# Designing a nanobody against ClpS

The target is the ATP-dependent Clp protease adapter protein ClpS, from Bacteroidales.

Target sequence: MPTPKTKGGSALKEVIRISLDEPKMFHVILHNDDVTTMEFVVHLLTTVFRKSQPAAQEIMLTVHRKGCATVGTYTYDVAYTRKSKALNMAKNAGYPLKITMEEAN

Starting nanobody, numbered sequentially rather than by an antibody scheme: EVQLQESGGGLVQAGGSLRLSCAASGRIFPSFAIGWFRQAPGKEREFVAEIFGRWDLTYYADSVKGRFTISRDNAKNTVYLQMNSLKPEDTAVYYCAASVGIGPSPAYWGQGTQVTVSS

Predicted starting complex, target first:
């Protein structure tokens, strides 16, 4: 690279101003059904999604009364991994639990 | 099979109090949510209150908050609805109901008990 090796604040300033895109964030959404138990939902929220017991109960209540609830908002890889782990956990327990992802604003 | 039987209904004057009981029989799990719904003549059945058996978690319809208290005696497999400061608009058939899943539709219903609040 024969471009000038300028040692100055201007050149360094331009390099440092490299803009980083904010990562896209995704909502993980839990949906109700008539089979999956409330106890299982609280257990899943505390283990896979690392919610405190009170937070997990509040999310479960929202799913129960409102039909669905956002569990958390994560980068794509984290959201997909936790969703997949939770779906596997539900499948192994014999529950038809539905978990979806949608891009956050 | 789960069976629910309500009791404690009756006639009461406005401002009075009444306690409903829901005795559950059959196979009962701590994870069931047990609650109360009511239906006034000519109206749709509406949610009143619900208690989640595993936790100290209760939920109330706005129309009864502060006046009604739901509680549970696990040794007796019984849920109670204490109704205070009763109003004529509380007149309805009150149903006990149990939910197994996280969906809002109860799986089991009692036969109902009449509550009549006179002015």
């Amino acid at each position: 690279m024969p471009t000038p090796k300028t040692k100055g604040g201007s050149a360094l300033k331009e390099v440092i101003r490299i803009s980083l895109d904010e990562p896209k964030m995704f909502h993980v959404i839990l949906h109700n059904d008539d089979v999956t138990t409330m106890e299982f939902v609280v257990h899943l929220l505390t283990t896979v999604f690392r919610k405190s017991q009170p937070a997990a109960q509040e999310i479960m209540l929202t799913v129960h009364r409102k039909g669905c609830a956002t569990v958390g908002t994560y980068t794509y890889d984290v959201a997909y991994t936790r969703k997949s782990k939770a779906l596997n956990m539900a499948k192994n327990a014999g529950y038809p639990l539905k978990i979806t992802m949608e891009e956050a604003n | 099979e789960v069976q629910l039987q309500e009791s404690g209904g009756g006639l009461v004057q406005a401002g009075g109090s009444l306690r409903l009981s829901c005795a559950a029989s059959g196979r009962i799990f701590p994870s069931f949510a047990i609650g109360w719904f009511r239906q006034a003549p000519g109206k749709e059945r509406e949610f009143v209150a619900e208690i989640f058996g595993r936790w100290d978690l209760t939920y109330y319809a706005d129309s009864v908050k502060g006046r009604f208290t739901i509680s549970r005696d696990n040794a007796k497999n019984t849920v109670y609805l204490q109704m205070n400061s009763l109003k004529p608009e509380d007149t309805a058939v009150y149903y006990c109901a149990a939910s197994v899943g996280i969906g809002p539709s109860p799986a089991y219903w009692g036969q109902g008990t009449q509550v009549t609040v006179s002015s």

Every structure and every change in binding described here is computed, and none is confirmed by measurement.

## Around the target's Met38 and Glu39

Were the binder to take on Val100Lys in CDR3, the predicted result would be an improvement in binding. Val100 only grazes the target's Thr37 and Met38, whereas the lysine lies against Thr37 and forms a backbone-to-backbone hydrogen bond with Met38. The binder's Ile102 also gains contact with the target's Asp33, Met60 and His64. With no salt bridge in evidence, the benefit probably comes from a better-seated loop. This candidate becomes the parent sequence.

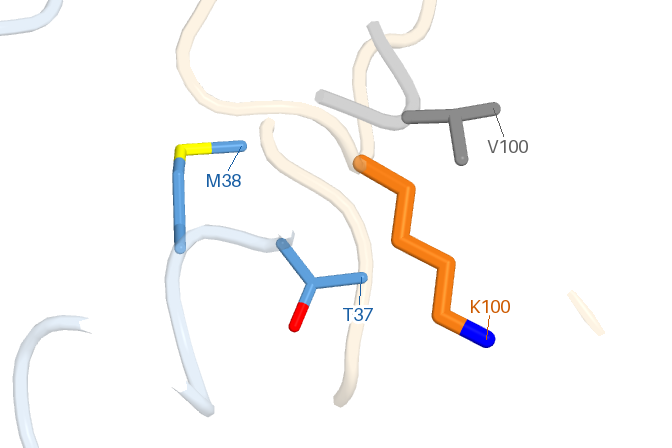
Val100Lys beside the target's Thr37 and Met38, with the old side chain in gray, the new one in orange and target residues in blue. Throughout, dashed lines are the polar contacts of just the one model drawn; a bond that most other predictions lack is treated as absent in the text.

In our computational screen, Ser31Arg in CDR1 is predicted to weaken binding. The serine skims the target's Glu39, and although arginine carries the opposite charge to glutamate, it finds no lasting contact. So little is lost that the contacts leave the decline unexplained. Ser31 stays.

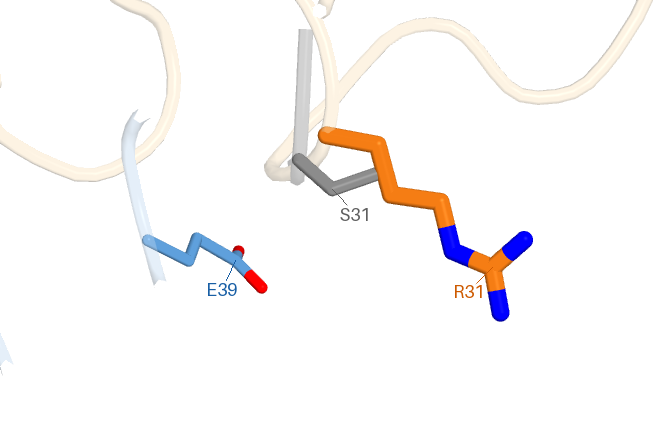
Ser31Arg near the target's Glu39.

## Along the target's helix, from Leu61 to Lys66

Provided Tyr59Phe is present in CDR2, the binder's hold on the target is expected to loosen. Tyr59 rests against the target's Leu61 and Arg65 and hydrogen-bonds to Lys66. Phenylalanine keeps the packing but loses the bond, while the binder's Ile102 lets go of the target's Asp33, Met60 and Val63. The tyrosine hydroxyl seems useful, and the parent sequence keeps it.

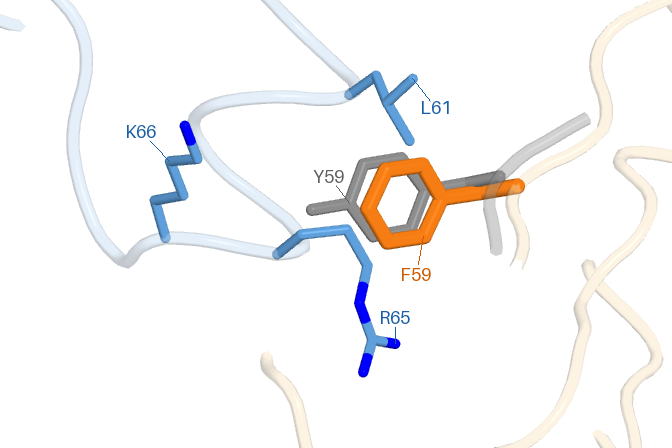
Tyr59Phe with the target's Leu61, Arg65 and Lys66.

With Pro104Glu in CDR3, the predicted result is a loss of binding. Proline sits loosely near the target's Asn32, Asp34, His64 and Arg65. Glutamate merely adds Lys66 to these faint contacts, forming no salt bridge, and the binder's Ile102 loses the target's Met60. Giving up proline's rigidity, or bringing a negative charge near Asp34, may be the cost. Pro104 remains.

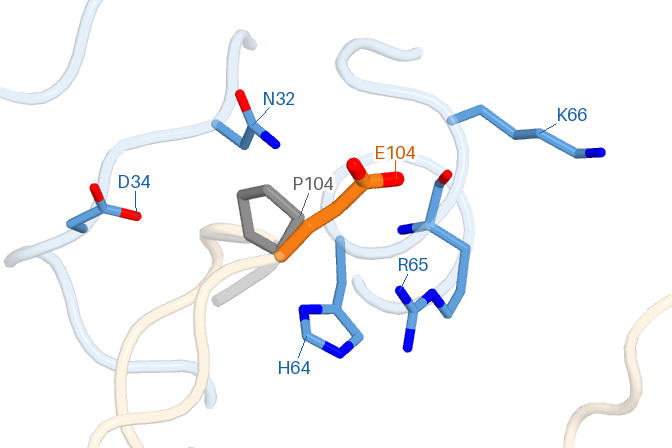
Pro104Glu among the target's Asn32, Asp34, His64, Arg65 and Lys66.

The CDR2 replacement Glu50Tyr is predicted to weaken binding greatly. Glu50 hydrogen-bonds to the target's His64 and forms a salt bridge with Arg65. Tyrosine still bonds to His64 and reaches Met38 and Leu61, but a neutral ring cannot replace the charge pair. The binder's Phe47 also loses Arg65, and its Trp55 loses the target's Gln57 and Met60. The salt bridge appears more valuable than the added packing, and Glu50 is retained.

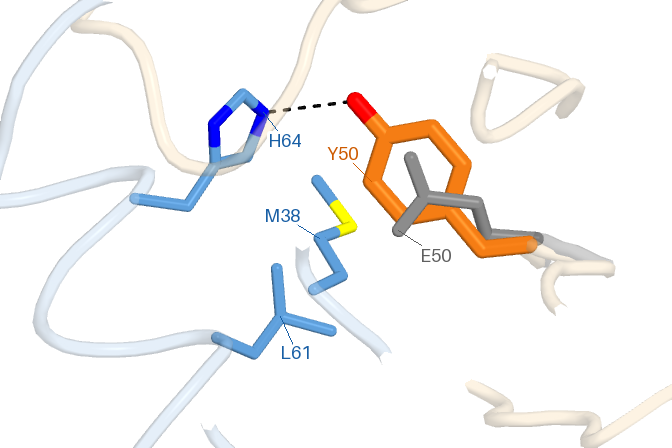
Glu50Tyr with the target's Met38, Leu61 and His64, the old binder laid onto the new pose.

Provided Tyr59Trp is present, the modelled hold loosens. Tryptophan covers the target's Leu61 and Arg65 as tyrosine does, but the hydrogen bond to Lys66 disappears. Elsewhere, the binder's Ser31 settles against the target's Glu39 and its Ile102 gains a backbone bond to the target's Asp33, apparently without making up the difference. The replacement is set aside.

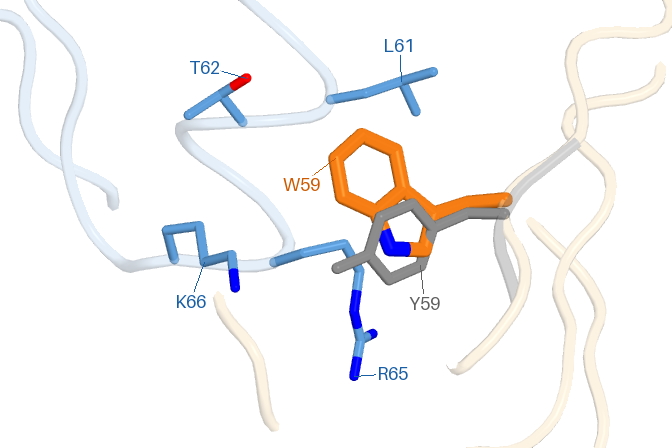
Tyr59Trp with the target's Leu61, Thr62, Arg65 and Lys66.

## The CDR3 tip and its partners in CDR1 and CDR2

Were the binder to take on both Tyr59Trp and Ile102Val, the predicted result would be a large loss of binding. Trp59 again lacks the bond to the target's Lys66. Ile102 fills a largely hydrophobic site bordered by the target's Met38, Val41, Met60 and Val63, while its backbone bonds to Thr36 and His64. The shorter valine keeps those bonds but loses Asp33 and Met60. Because the pair fares worse than Tyr59Trp alone, valine probably adds a cost of its own. Neither is kept.

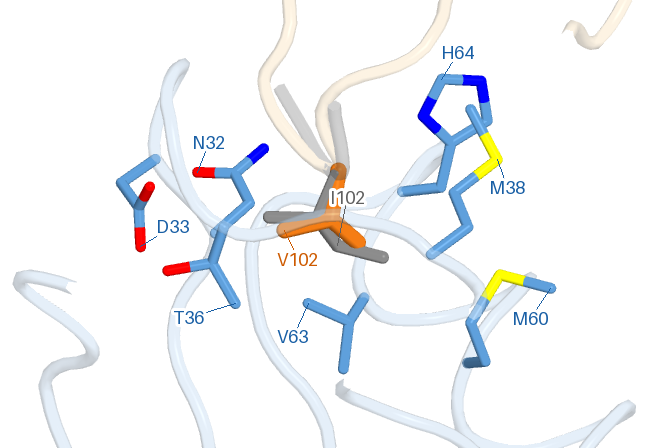
Ile102Val with the target's Asn32, Asp33, Thr36, Met38, Met60, Val63 and His64.

In our screen, Ile102Leu together with Gly103Lys is predicted to weaken binding sharply. Leucine, branched differently from isoleucine, gains a backbone bond to the target's Asp33 but loses contact with Met60, Val63 and His64. Lys103 preserves glycine's backbone bonds to Asp33 and His64 and leans on Asp34. The loop seems to fit less well, though the two replacements' effects cannot be separated. The parent sequence stands.

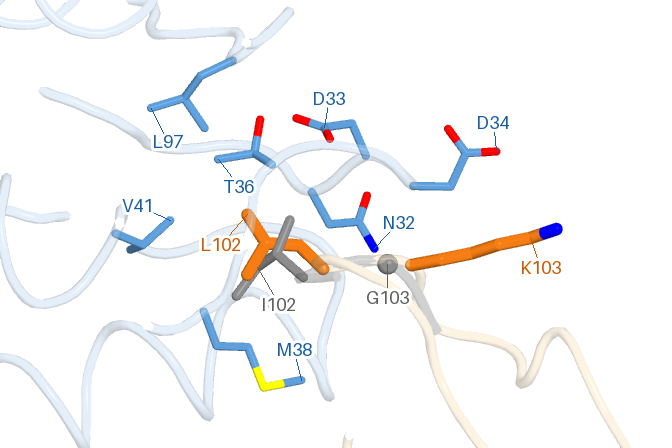
Ile102Leu and Gly103Lys with the target's Asn32, Asp33, Asp34, Thr36, Met38, Val41 and Leu97.

Provided Ile102Pro is present, the predicted hold loosens drastically. No reliable bound arrangement emerges, so there are no new contacts to read. Proline restricts the backbone and lacks an amide hydrogen, which plausibly disrupts a position whose main chain bonds to the target's Thr36 and His64. Ile102 stays.

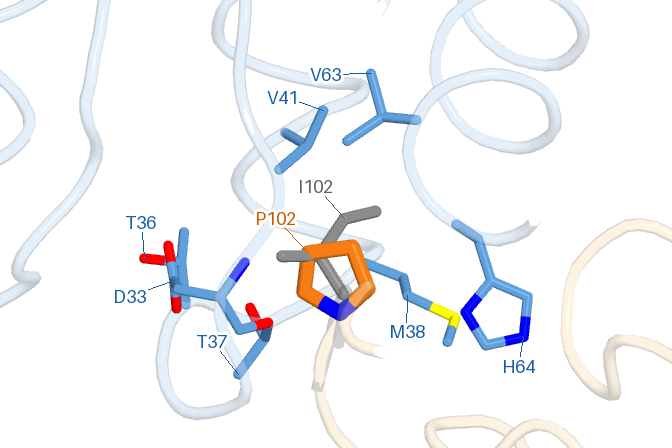
Ile102Pro with the target's Asp33, Thr36, Thr37, Met38, Val41, Val63 and His64.

Were the binder to adopt Tyr59Ile, the computed result would be a large loss of binding. Isoleucine keeps the target's Leu61 but reaches neither Arg65 nor Lys66. The binder also loses the salt bridge from its Glu50 to Arg65 and the backbone bond from its Lys100 to the target's Met38. A flat ring at position 59 may help hold Arg65 in place, and the tyrosine remains.

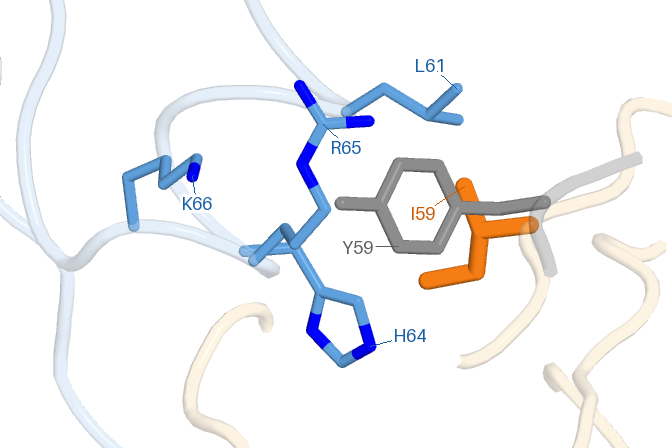
Tyr59Ile with the target's Leu61, His64, Arg65 and Lys66.

In our screen, Ser31Trp with Ile102Tyr is predicted to leave binding about unchanged. Trp31 makes fuller contact with the target's Glu39 than serine does. Tyr102 keeps the backbone bonds to Thr36 and His64, gives up Asp33 and Met60, and reaches the target's Leu97 and the backbone of His31, to which it hydrogen-bonds. The binder's Ser105 also bonds to the target's Asp34. Gains and losses may cancel, and the pair is not carried forward.

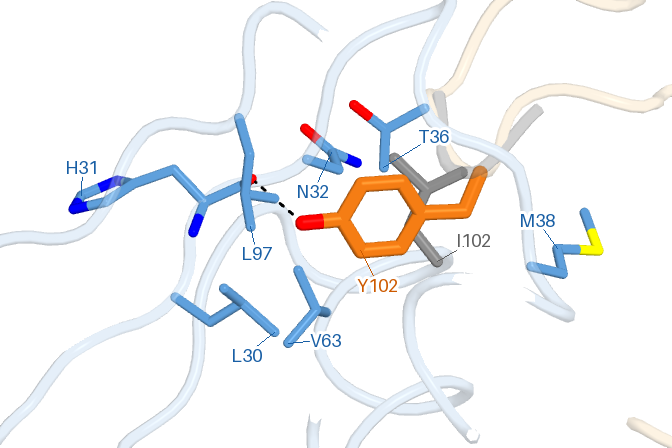
Ile102Tyr with the target's Leu30, His31, Asn32, Thr36, Met38, Val63 and Leu97.

Provided Tyr59Lys and Ile102Val are both present, the hold is expected to loosen greatly. Lys59 keeps none of tyrosine's contacts, perhaps because it is repelled by the target's Arg65 and Lys66. Val102 retains most of isoleucine's contacts, but the binder's Lys100 comes away from the target's Thr37 and Met38. Either replacement could contribute, and both are dropped.

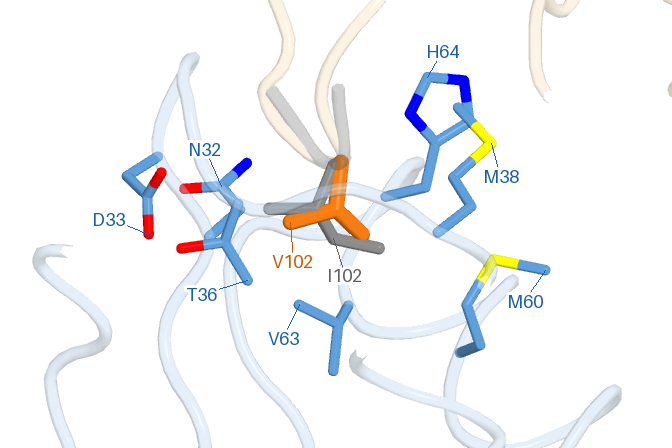
Ile102Val with the target's Asn32, Asp33, Thr36, Met38, Met60, Val63 and His64.

Were the binder to take on Trp55Val in CDR2 and Gly103Tyr in CDR3, the predicted result would be a severe loss of binding. In the parent sequence, Trp55 spreads across the target's Glu39, Val42, Gln57 and Met60, and Gly103 bonds through its backbone to Asp33 and His64. The candidate has no dependable modelled complex. Shrinking the tryptophan, crowding the glycine's site or both could be responsible. Neither change is adopted.

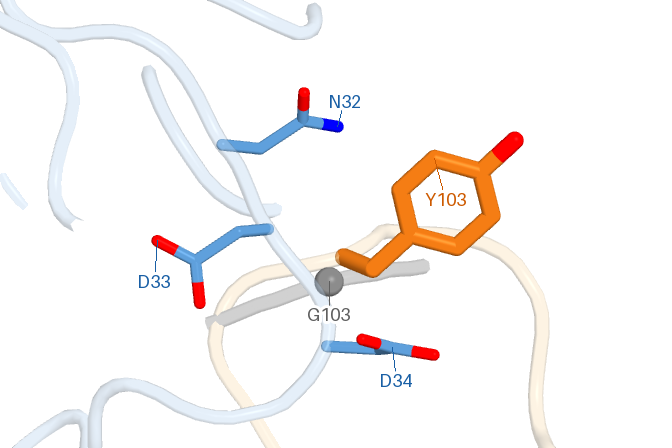
Gly103Tyr beside the target's Asn32, Asp33 and Asp34.

In our screen, Ser31Met with Tyr59Phe is predicted to weaken binding. Methionine, like serine, only brushes the target's Glu39. Phe59 again loses the bond to Lys66, and the binder's Ile102 sheds the same contacts as with Tyr59Phe alone. Methionine offers no evident rescue, so the parent sequence is unchanged.

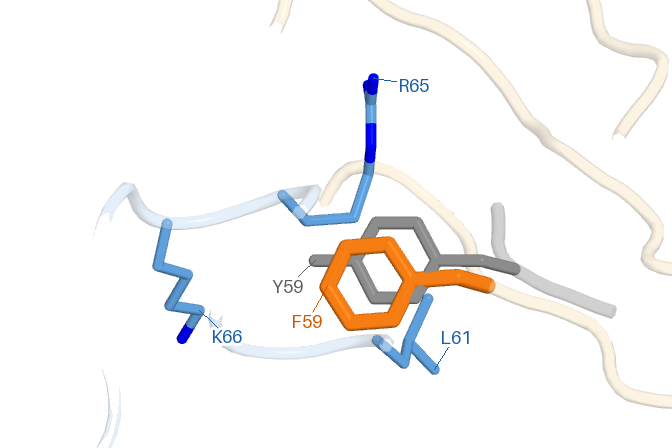
Tyr59Phe with the target's Leu61, Arg65 and Lys66.

Provided Tyr59Leu is present, the modelled hold loosens a great deal. Leucine touches the target's Arg65 but loses Leu61 and Lys66, and the binder's Lys100 loses its backbone bond to the target's Met38. Both aliphatic replacements here fare worse than either aromatic one does alone, suggesting that a ring is needed to span Leu61 and Arg65. Tyr59 is kept.

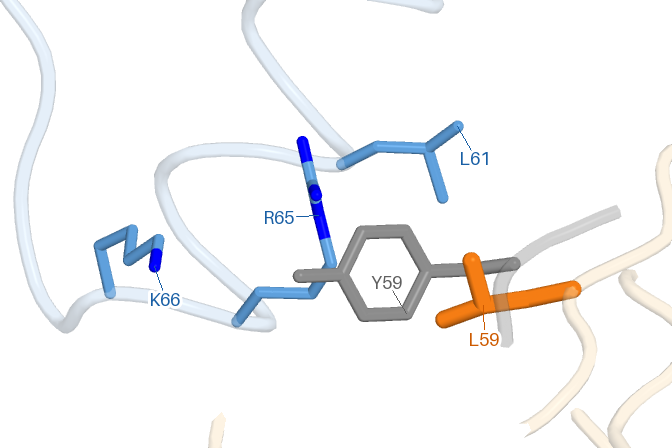
Tyr59Leu with the target's Leu61, Arg65 and Lys66.

## CDR3 and the target's loop around Asp34

Were the binder to take on Gly101Ser and Ile102Asn, the predicted result would be essentially no change in binding. Gly101 has only glancing contacts with the target's Thr36, Thr37, Met38 and His64, whereas serine rests against Asp34 and Val35. Asn102 trades much of isoleucine's hydrophobic contact for hydrogen bonds to the backbone of Asp33 and Thr36, while keeping its own main-chain bonds. The binder's Arg54 and Trp55 leave the target's Glu39, and its Phe52 gains the target's Val42 and Gln57. These exchanges may balance out, and the parent sequence stays.

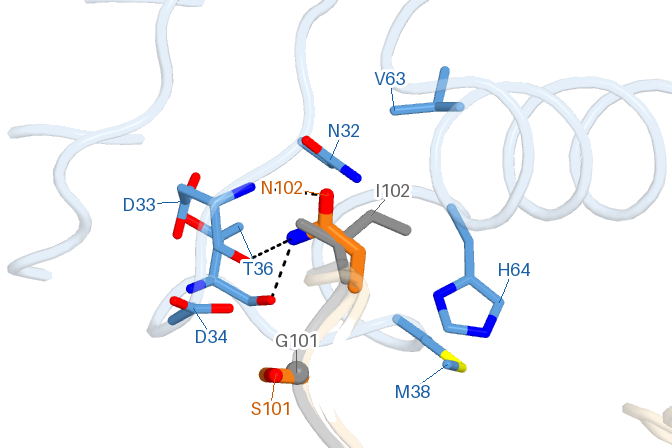
Ile102Asn and Gly101Ser with the target's Asn32, Asp33, Asp34, Thr36, Met38, Val63 and His64.

In our screen, Ser99Asn with Gly101Asn is predicted to strengthen binding. Asn99 rests against the target's Met38, which serine scarcely reaches. Asn101 meets Asp34 and Val35 and hydrogen-bonds to the backbone of Asp34, a job that suits a side-chain amide. CDR2 shifts as well: the binder's Trp55 exchanges the target's Glu39 and Val42 for Gln53 and Pro54, and the salt bridge from the binder's Arg54 to Glu39 is lost. The new CDR3 contacts plausibly outweigh that loss, although neither asparagine can be credited separately. Both are carried forward.

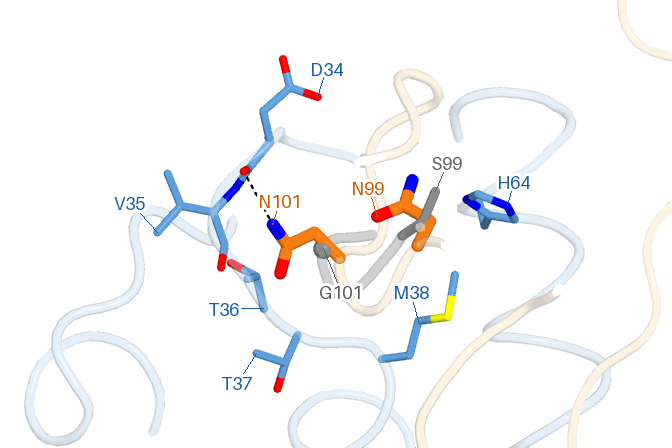
Gly101Asn and Ser99Asn with the target's Asp34, Val35, Thr36, Thr37, Met38 and His64.

## The resulting complex

The best design combines Ser99Asn, Val100Lys and Gly101Asn, all in CDR3. Its modelled interface is confident, and it is predicted to bind far better than the starting nanobody.

Final sequence: EVQLQESGGGLVQAGGSLRLSCAASGRIFPSFAIGWFRQAPGKEREFVAEIFGRWDLTYYADSVKGRFTISRDNAKNTVYLQMNSLKPEDTAVYYCAANKNIGPSPAYWGQGTQVTVSS

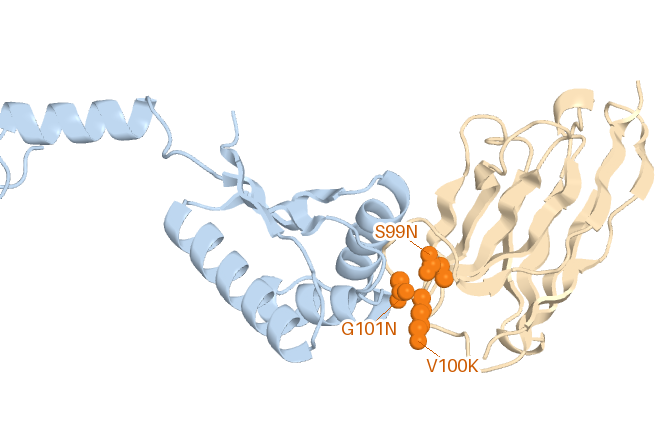
The whole final complex, with the target in pale blue, the binder in pale orange and the side chains that differ from the start as orange spheres.

## What ClpS wants from a binder

The predictions favor a CDR3 whose backbone bonds to the target's Asp33, Thr36, Met38 and His64. They favor lysine at binder position 100, flanked by asparagines that reach the target's Met38 on one side and its Asp34 and Val35 on the other. Isoleucine suits binder position 102, followed by Gly103 and Pro104. Tyrosine and asparagine at 102 are tolerated in the pairs tried, so intact backbone bonding with either good packing or extra hydrogen bonds may be enough.

Along the target's helix, the predictions favor an acidic residue at binder position 50 to pair with Arg65, and tyrosine at 59 to lie against Arg65 and reach Lys66. The binder's Phe52 and Trp55 supply further aromatic contact around the target's Gln57, while a salt bridge to the target's Glu39 appears dispensable.

They argue against proline at binder position 102, glutamate at 104, arginine at 31, trading Glu50 for tyrosine, and replacing Tyr59, especially with a non-aromatic residue. Large side chains at 103, a smaller one at 55, and valine or leucine at 102 also warrant caution, though each appears only alongside another replacement.